Side chains at the interface of a minibinder and a bacterial phage-related protein

The surface covered on the target, a bacterial phage-related protein, includes an exposed strand edge, the short helix and loop that follow it, and side chains from neighbouring strands. A 72-residue minibinder lays its first helix across this surface and pairs a short strand with the exposed edge.

Target sequence: MMKILCFPAAEGGAAPMVHFLGQLSGKLAESIKKKLIAFSTQETIYSSSSLKILKPTIWGYKGTIYKLRVDCGAQSARVLFTLSRSNDLVVLHAFLKKTRKTPPKEAEIAIRHLAALNAGADPVPLFPHDT

Starting binder sequence: DYHYYAQRINEFFDLMRELIALLEGEDARRARRRIRRIRRRARRLLREILRFIRRNGISFEGDNSDYRRLLA

Co-folded model of the target and the binder:
């Protein structure tokens, strides 16, 4: 089964994705969770028309970063994630949409987190009871 | 097989990174044969990947003119 993981907290605090979800309206946060859980249930990310693939040739990184669009009423979020070698989904970064393109600042955060994962940082479960 | 295409996308990006490194390197002239082989492989992979992701309503962010130029 595909696990839903996220980039870990630097110290004993909450992981960045957990903090992000906690700051959203309940409807948007639930929509994000539902989309990610659907990927786990289907064991694939290729069942959704809400994905784009970032080009490493523009952003200068090794690996594949996907961008998930989640719309909820007038609100819209973007979730940047990668797939691990064991085919788990690892959330790198998330942000509220202001523009159509991924802002360079947001892509740079995801790229730093991807580089840290490639260097050995251990992702943690996004959902606390997921083992 | 969706896992198969994730691997194909990663392979395509690896080829593109190698291509850029060869084109920007001091030995580009000496690497002409390898550049040609990479372009051929990458063009084939890109065509296959685009067919798959289009069928599933997925796309690369931005247009593909940068890839078209590199693989020309």
């Amino acid at each position: 089964m595909m696990k839903i993981l996220c980039f870990p907290a630097a110290e004993g605090g909450a992981a960045p994705m957990v903090h992000f979800l906690g700051q959203l309206s309940g409807k948007l946060a639930e929509s994000i969770k539902k989309k990610l859980i659907a990927f786990s249930t289907q064991e694939t990310i290729y069942s959704s028309s809400s994905l784009k693939i970032l080009k490493p040739t523009i952003w200068g990184y090794k690996g594949t970063i996907y961008k998930l669009r989640v719309d909820c009423g007038a609100q819209s979020a973007r979730v940047l994630f990668t797939l691990s070698r064991s085919n788990d989904l690892v959330v790198l970064h998330a942000f509220l949409k202001k523009t159509r393109k991924t802002p360079p600042k947001e892509a740079e955060i995801a790229i730093r987190h991807l580089a840290a994962l490639n260097a050995g940082a251990d992702p943690v479960p996004l959902f606390p009871h997921d083992t | 097989d969706y896992h198969y295409y994730a691997q194909r996308i990663n392979e395509f990006f690896d080829l593109m990174r190698e291509l850029i490194a060869l084109l920007e390197g001091e030995d580009a002239r000496r690497a002409r044969r390898r550049i040609r082989r990479i372009r051929r492989r990458a063009r084939r992979l890109l065509r296959e990947i685009l067919r798959f992701i289009r069928r599933n309503g997925i796309s690369f962010e931005g247009d593909n003119s940068d890839y078209r130029r590199l693989l020309a």

All structures and binding effects here come from computation, not measurement. Each design carries one or more swaps and is compared with the baseline, the best design so far, beginning with the starting binder. Swaps are always in the binder, and target residues are labelled as such.

The first design, N10S+Y67Q, is predicted to be very damaging. In the baseline, N10 on the first helix hydrogen-bonds to target T64, and Y67 on the third helix rests against target K55. Serine may be too short for the bond, and glutamine lacks the ring, but the variant has no reliable pose and neither swap can be singled out.

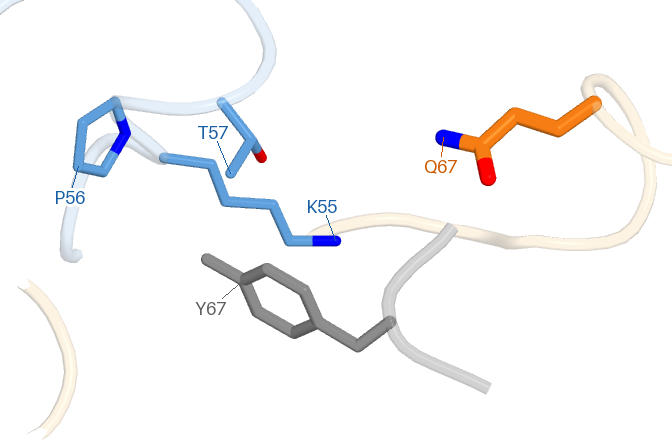
Y67Q laid onto the earlier design's pose, with the old side chain in gray, the new one in orange and target K55, P56 and T57 in blue. The close-ups each come from a single predicted structure, whose polar contacts are dashed; the text goes by what most predictions agree on, which may be fewer bonds.

With H3Y, computed binding goes down. H3, near the start of the first helix, lies against target N87. Tyrosine is larger, but the model cannot place this variant with confidence, so the contacts do not explain the loss.

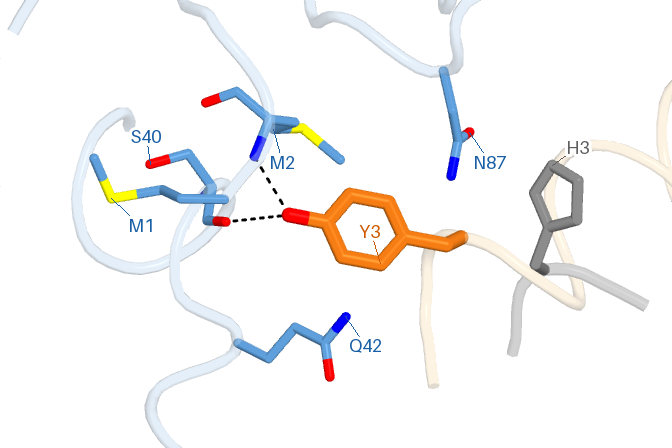
H3Y, with target M1, M2, S40, Q42 and N87.

Y2F is predicted to improve binding greatly. The tyrosine lies against target T44 and Y46, whereas phenylalanine sits among target F39, L51, Y66 and L83. Removing the hydroxyl probably lets the ring enter this hydrophobic patch without burying a polar group. Elsewhere, binder I9 gains contact with target I53, while binder F52 leaves target Y46 and binder S59 loses its hydrogen bond to target K52. This design becomes the baseline.

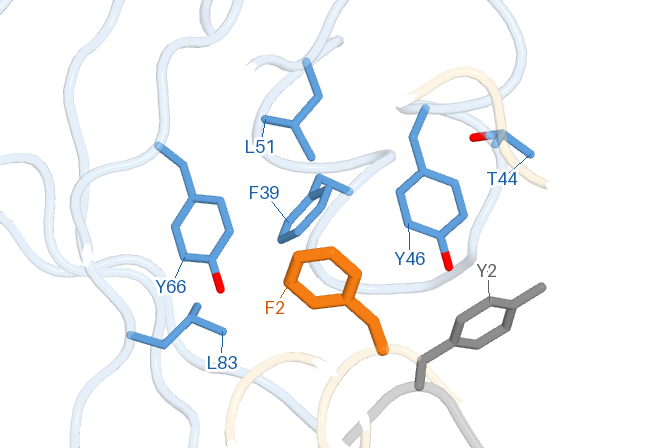
Y2F, with target F39, T44, Y46, L51, Y66 and L83.

A6Q, on the first helix, scores below the baseline. Alanine only grazes target Y66 and L83. Glutamine reaches target T64 and L83 and hydrogen-bonds to target Y66 and the L83 backbone. However, binder H3 loses a hydrogen bond to target N87, and binder I9 and F13 come away from target I53. The new bonds may not repay these losses.

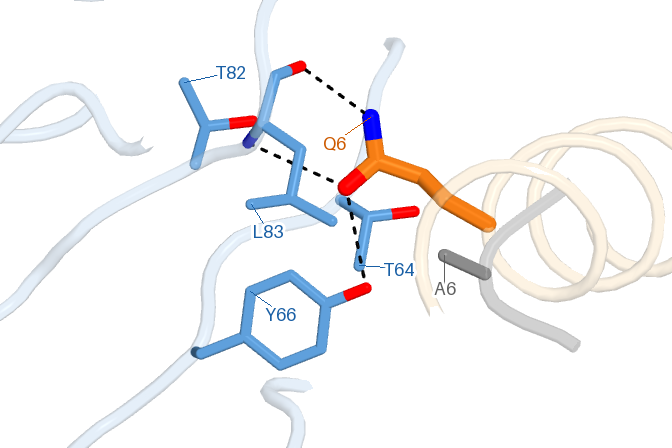
A6Q, with target T64, Y66, T82 and L83.

Predicted binding is sharply reduced by D14I+N56G+S59N. On the binder's strand, S59 makes backbone hydrogen bonds with target L51 and I53, and asparagine keeps only the latter. Position 14 loses a faint contact with target K62, position 56 stays marginal, and binder N10 loses its bond to target T64. Frayed strand pairing is one plausible cause among several.

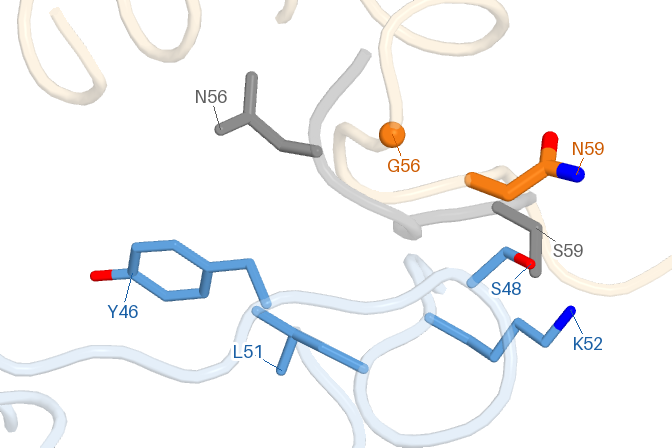
S59N and N56G, with target Y46, S48, L51 and K52.

N10H+E61Q+D63Y is predicted to impair binding severely. In the baseline, N10 bonds to target T64, and in the loop after the binder's strand, E61 forms a salt bridge with target K67 and D63 a backbone hydrogen bond to target K55. Glutamine removes the charge that the bridge needs, but with three swaps and no dependable pose, its share is unknown.

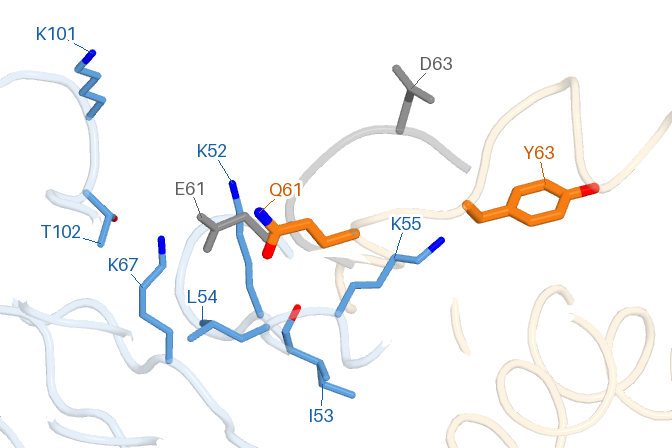
E61Q and D63Y, with nearby target residues including K55, K67 and T102.

R17F leaves predicted binding about unchanged. The arginine, on the first helix, lies along target K62, while phenylalanine settles on P56 and T57 of the target's short helix. Binder F2 also loses touch with target L51. One set of contacts seems to be traded for another of similar worth, and the baseline stays.

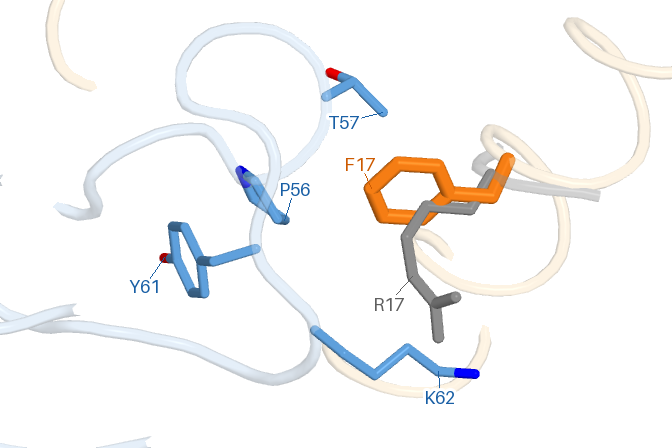
R17F, with target P56, T57, Y61 and K62.

H3Y+A6Q+R17F is predicted to be advantageous. Where H3 meets only target N87, Y3 spreads over target L83, S84, R85 and N87. Q6 hydrogen-bonds to target Y66, T82 and the L83 backbone, and F17 covers target P56, T57 and K62. Binder D14 gains a salt bridge with target K62, though binder F2 and I9 give up some packing. None of these swaps helps alone, so they appear to depend on one another, perhaps by settling the first helix in a position that suits them jointly. All three enter the baseline.

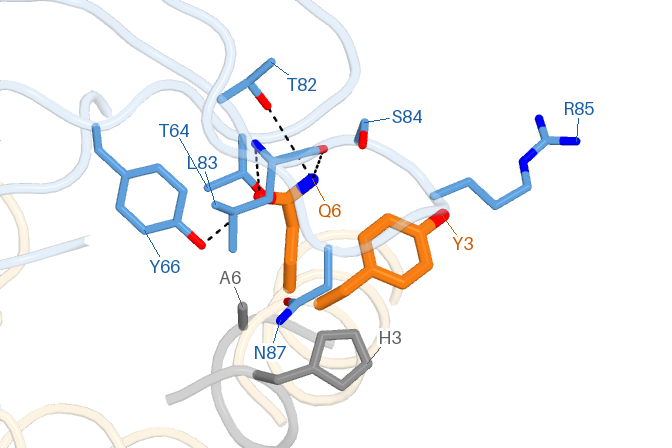
H3Y and A6Q, with target T64, Y66, T82, L83, S84, R85 and N87.

Computed binding falls steeply with F2M+F17L+F60N. In the baseline, F2 contacts target F39 and L83, F17 covers the target's short helix, and F60 on the binder's strand lies against target I53 and K55. Losing three rings at once probably removes too much packing, although the variant's pose is uncertain.

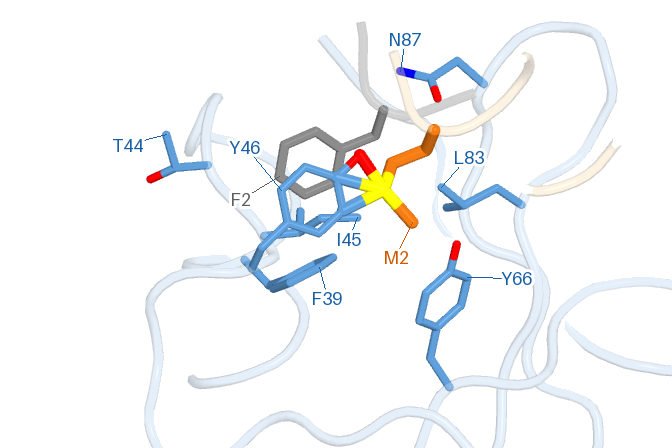
F2M, with nearby target residues including F39, Y66 and L83.

F13Q+F17Y+N64H scores far below the baseline. F13, on the first helix, spans target K55, P56 and T57; glutamine keeps only P56 and bonds to the target G63 backbone. Y17 trades the packing of F17 for hydrogen bonds to the backbone of target P56 and Y61, while position 64 stays peripheral. Polar bonds seem a poor substitute for ring packing here, though no swap is isolated.

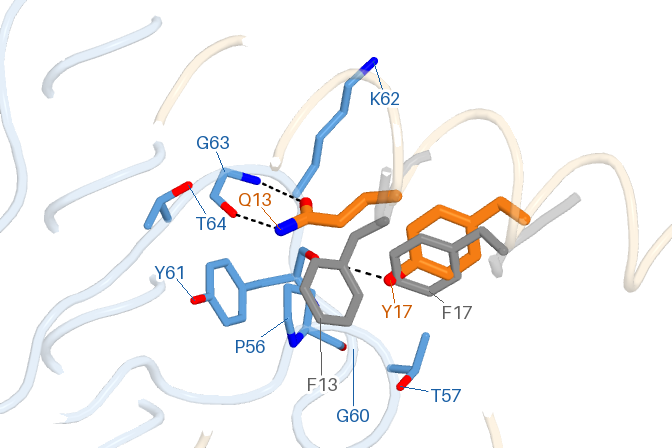
F17Y and F13Q, with nearby target residues including P56, T57, Y61 and G63.

N10E+I58L is predicted to impair binding. Glutamate keeps the hydrogen bonds that N10 makes to target T64 but adds a charge. On the binder's strand, I58 contacts target L51 and I53, whereas leucine contacts target L51 and Y66. Either the charge or the shifted packing could be responsible.

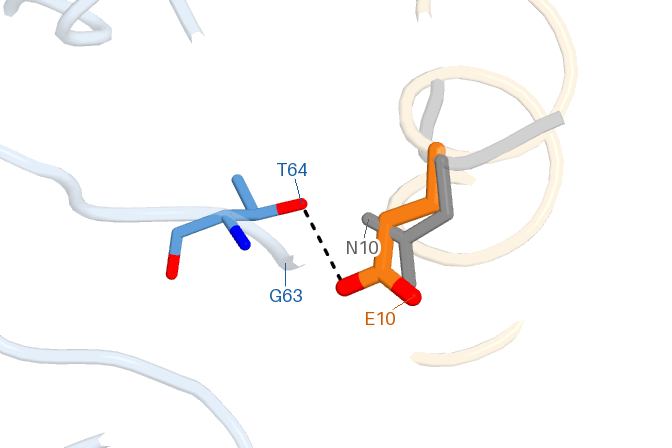
N10E, with target G63 and T64.

For E61M, predicted binding is greatly reduced. E61 lies against target K52 and L54, pairs with the target I53 backbone, hydrogen-bonds to target T102 and forms the salt bridge with target K67. Methionine has similar reach but no carboxylate. No trustworthy pose emerges, yet this single swap suggests that the polar side-chain contacts matter a great deal.

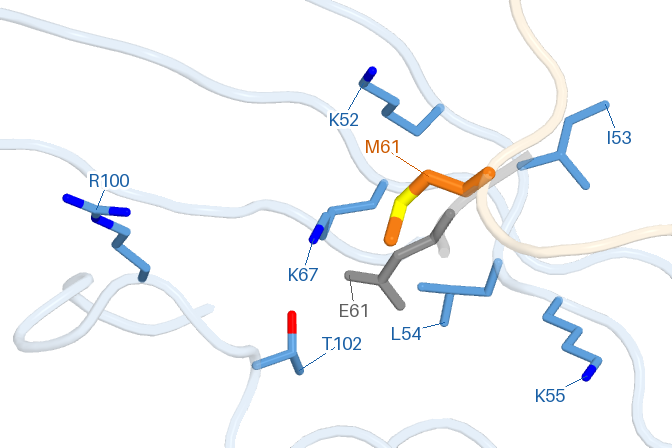
E61M, with nearby target residues including K52, L54, K67 and T102.

I9P is predicted to be highly damaging. I9 only brushes target I53 and T64, and proline still brushes T64, so little changes locally. Further along, binder F2 loses target F39, and binder Y3 loses target L83 and S84. Proline cannot donate a helical backbone hydrogen bond, and it probably distorts the first helix enough to displace these rings.

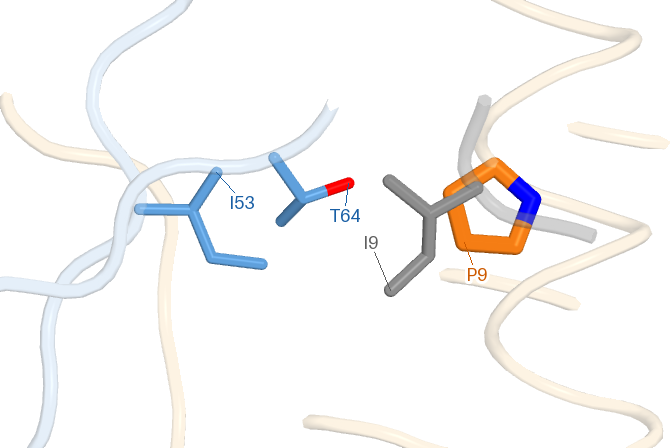
I9P, with target I53 and T64.

With F60H, computed binding drops sharply. Phenylalanine sits firmly against target I53 and K55, while histidine hardly reaches either, and binder I20 also loses target T57. An isoleucine and the hydrocarbon stem of a lysine make a greasy surface, which likely suits the larger, nonpolar ring.

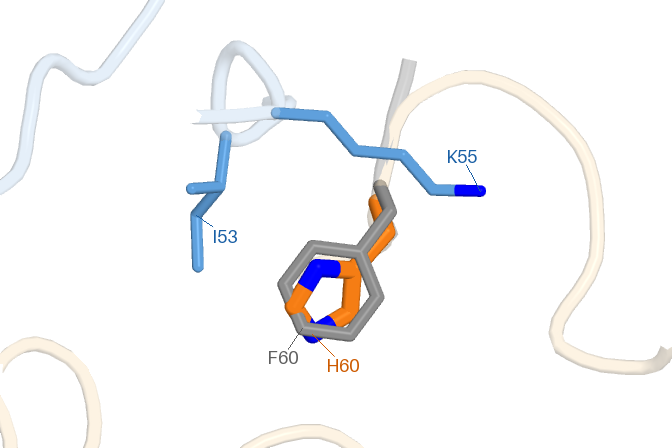
F60H, with target I53 and K55.

I20Y+G57I scores far below the baseline. Position 20 contacts target T57 with either side chain. G57, in the loop just before the binder's strand, skims target I45, S48, S49 and L51, whereas isoleucine presses on target S47. The loop may need the small size or backbone freedom of glycine, but the tyrosine could also contribute.

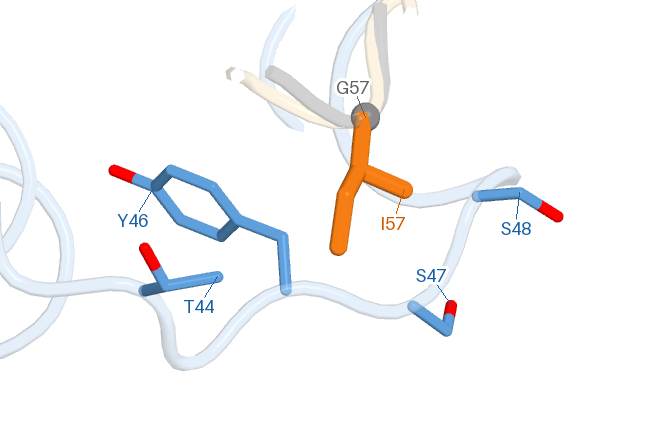
G57I, with target T44, Y46, S47 and S48.

Predicted binding is reduced by I9V. Valine keeps the light contact of isoleucine with target T64 but loses that with target I53. So small a change explains little, and the weaker helix preference of valine may play a part.

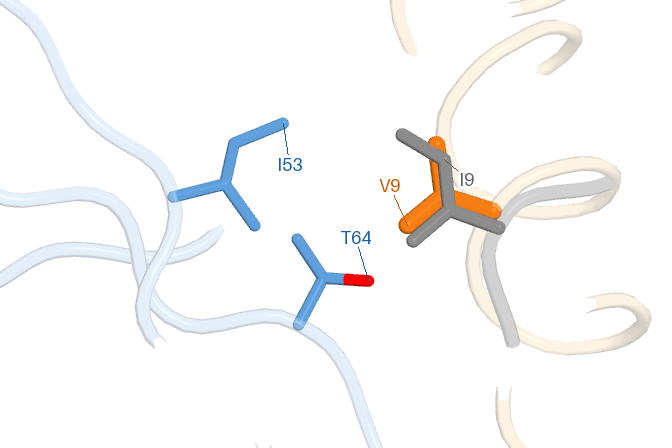
I9V, with target I53 and T64.

Computed binding goes up with M16N+I53F. On the binder's second helix, I53 scarcely reaches the target's own I53, while phenylalanine packs against it. Position 16 remains at the fringe of target T57, and binder N10 loses its bond to the target T64 backbone. Added hydrophobic packing is the likelier explanation, although neither swap is tested alone. Both join the baseline.

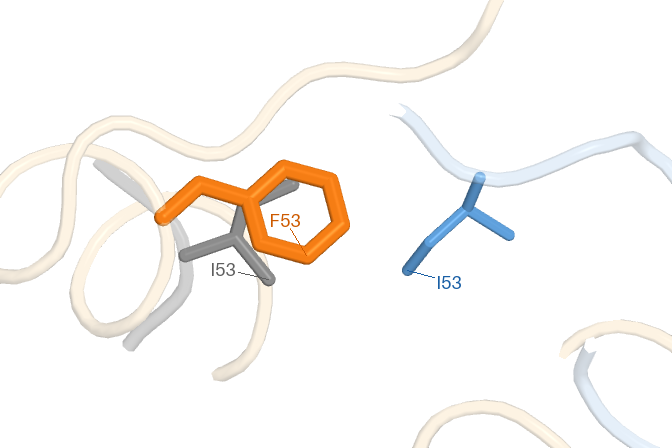
Binder swap I53F, with target I53.

F2Y+F17H+F60V is predicted to impair binding strongly. It restores the hydroxyl at position 2, where the ring contacts target F39 and L83, puts a polar ring where F17 covers the target's short helix, and shrinks the side chain over target I53 and K55. The pose is unresolved, but the loss agrees with the single swaps at positions 2 and 60.

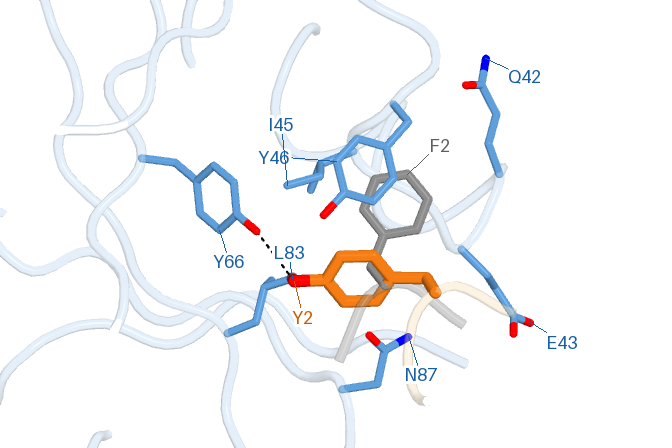
F2Y, with nearby target residues including Y46, Y66 and L83.

Y3L+I58M+G62A greatly reduces predicted binding. In the baseline, Y3 covers target L83, S84, R85 and N87, binder I58 rests on target L51 and I53, and binder G62 lies near target K55. The swaps remove a ring, a branched side chain and a flexible loop residue, and without a credible pose their effects cannot be separated.

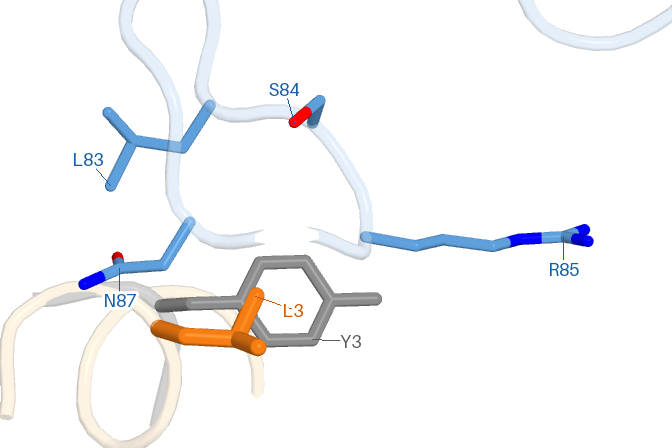
Y3L, with target L83, S84, R85 and N87.

The best design overall carries Y2F+H3Y+A6Q+M16N+R17F+I53F. Its predicted binding is far better than that of the start, and its interface is modelled with confidence.

Final binder sequence: DFYYYQQRINEFFDLNFELIALLEGEDARRARRRIRRIRRRARRLLREILRFFRRNGISFEGDNSDYRRLLA

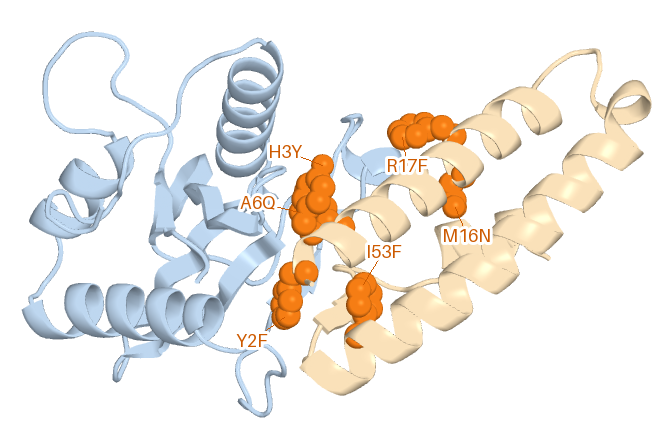
The whole final complex, with the target in pale blue, the binder in pale orange and side chains that differ from the start as orange spheres.

On the binder's first helix, the predictions favor rings on either side of a polar centre. Phenylalanine at position 2, against target F39 and L83, gives the clearest single gain. Y3, Q6 and F17 are favored as a set, though not individually. F13 and F17 cover target P56 and T57, while Q6 and N10 hydrogen-bond to target Y66 and T64.

Along the target's strand edge, the predictions favor backbone pairing through binder S59 and E61, with hydrophobic cover for target I53 from binder I58, F60 and probably F53. Single swaps support a large nonpolar ring at position 60 and a carboxylate at position 61, facing target K67 and T102.

The predictions argue against a ring hydroxyl at binder position 2, proline or valine at 9, histidine at 60 and loss of the charge at 61. Replacing binder N10, F13, G57, I58 or S59 also looks unfavorable, though that evidence comes only from combined swaps.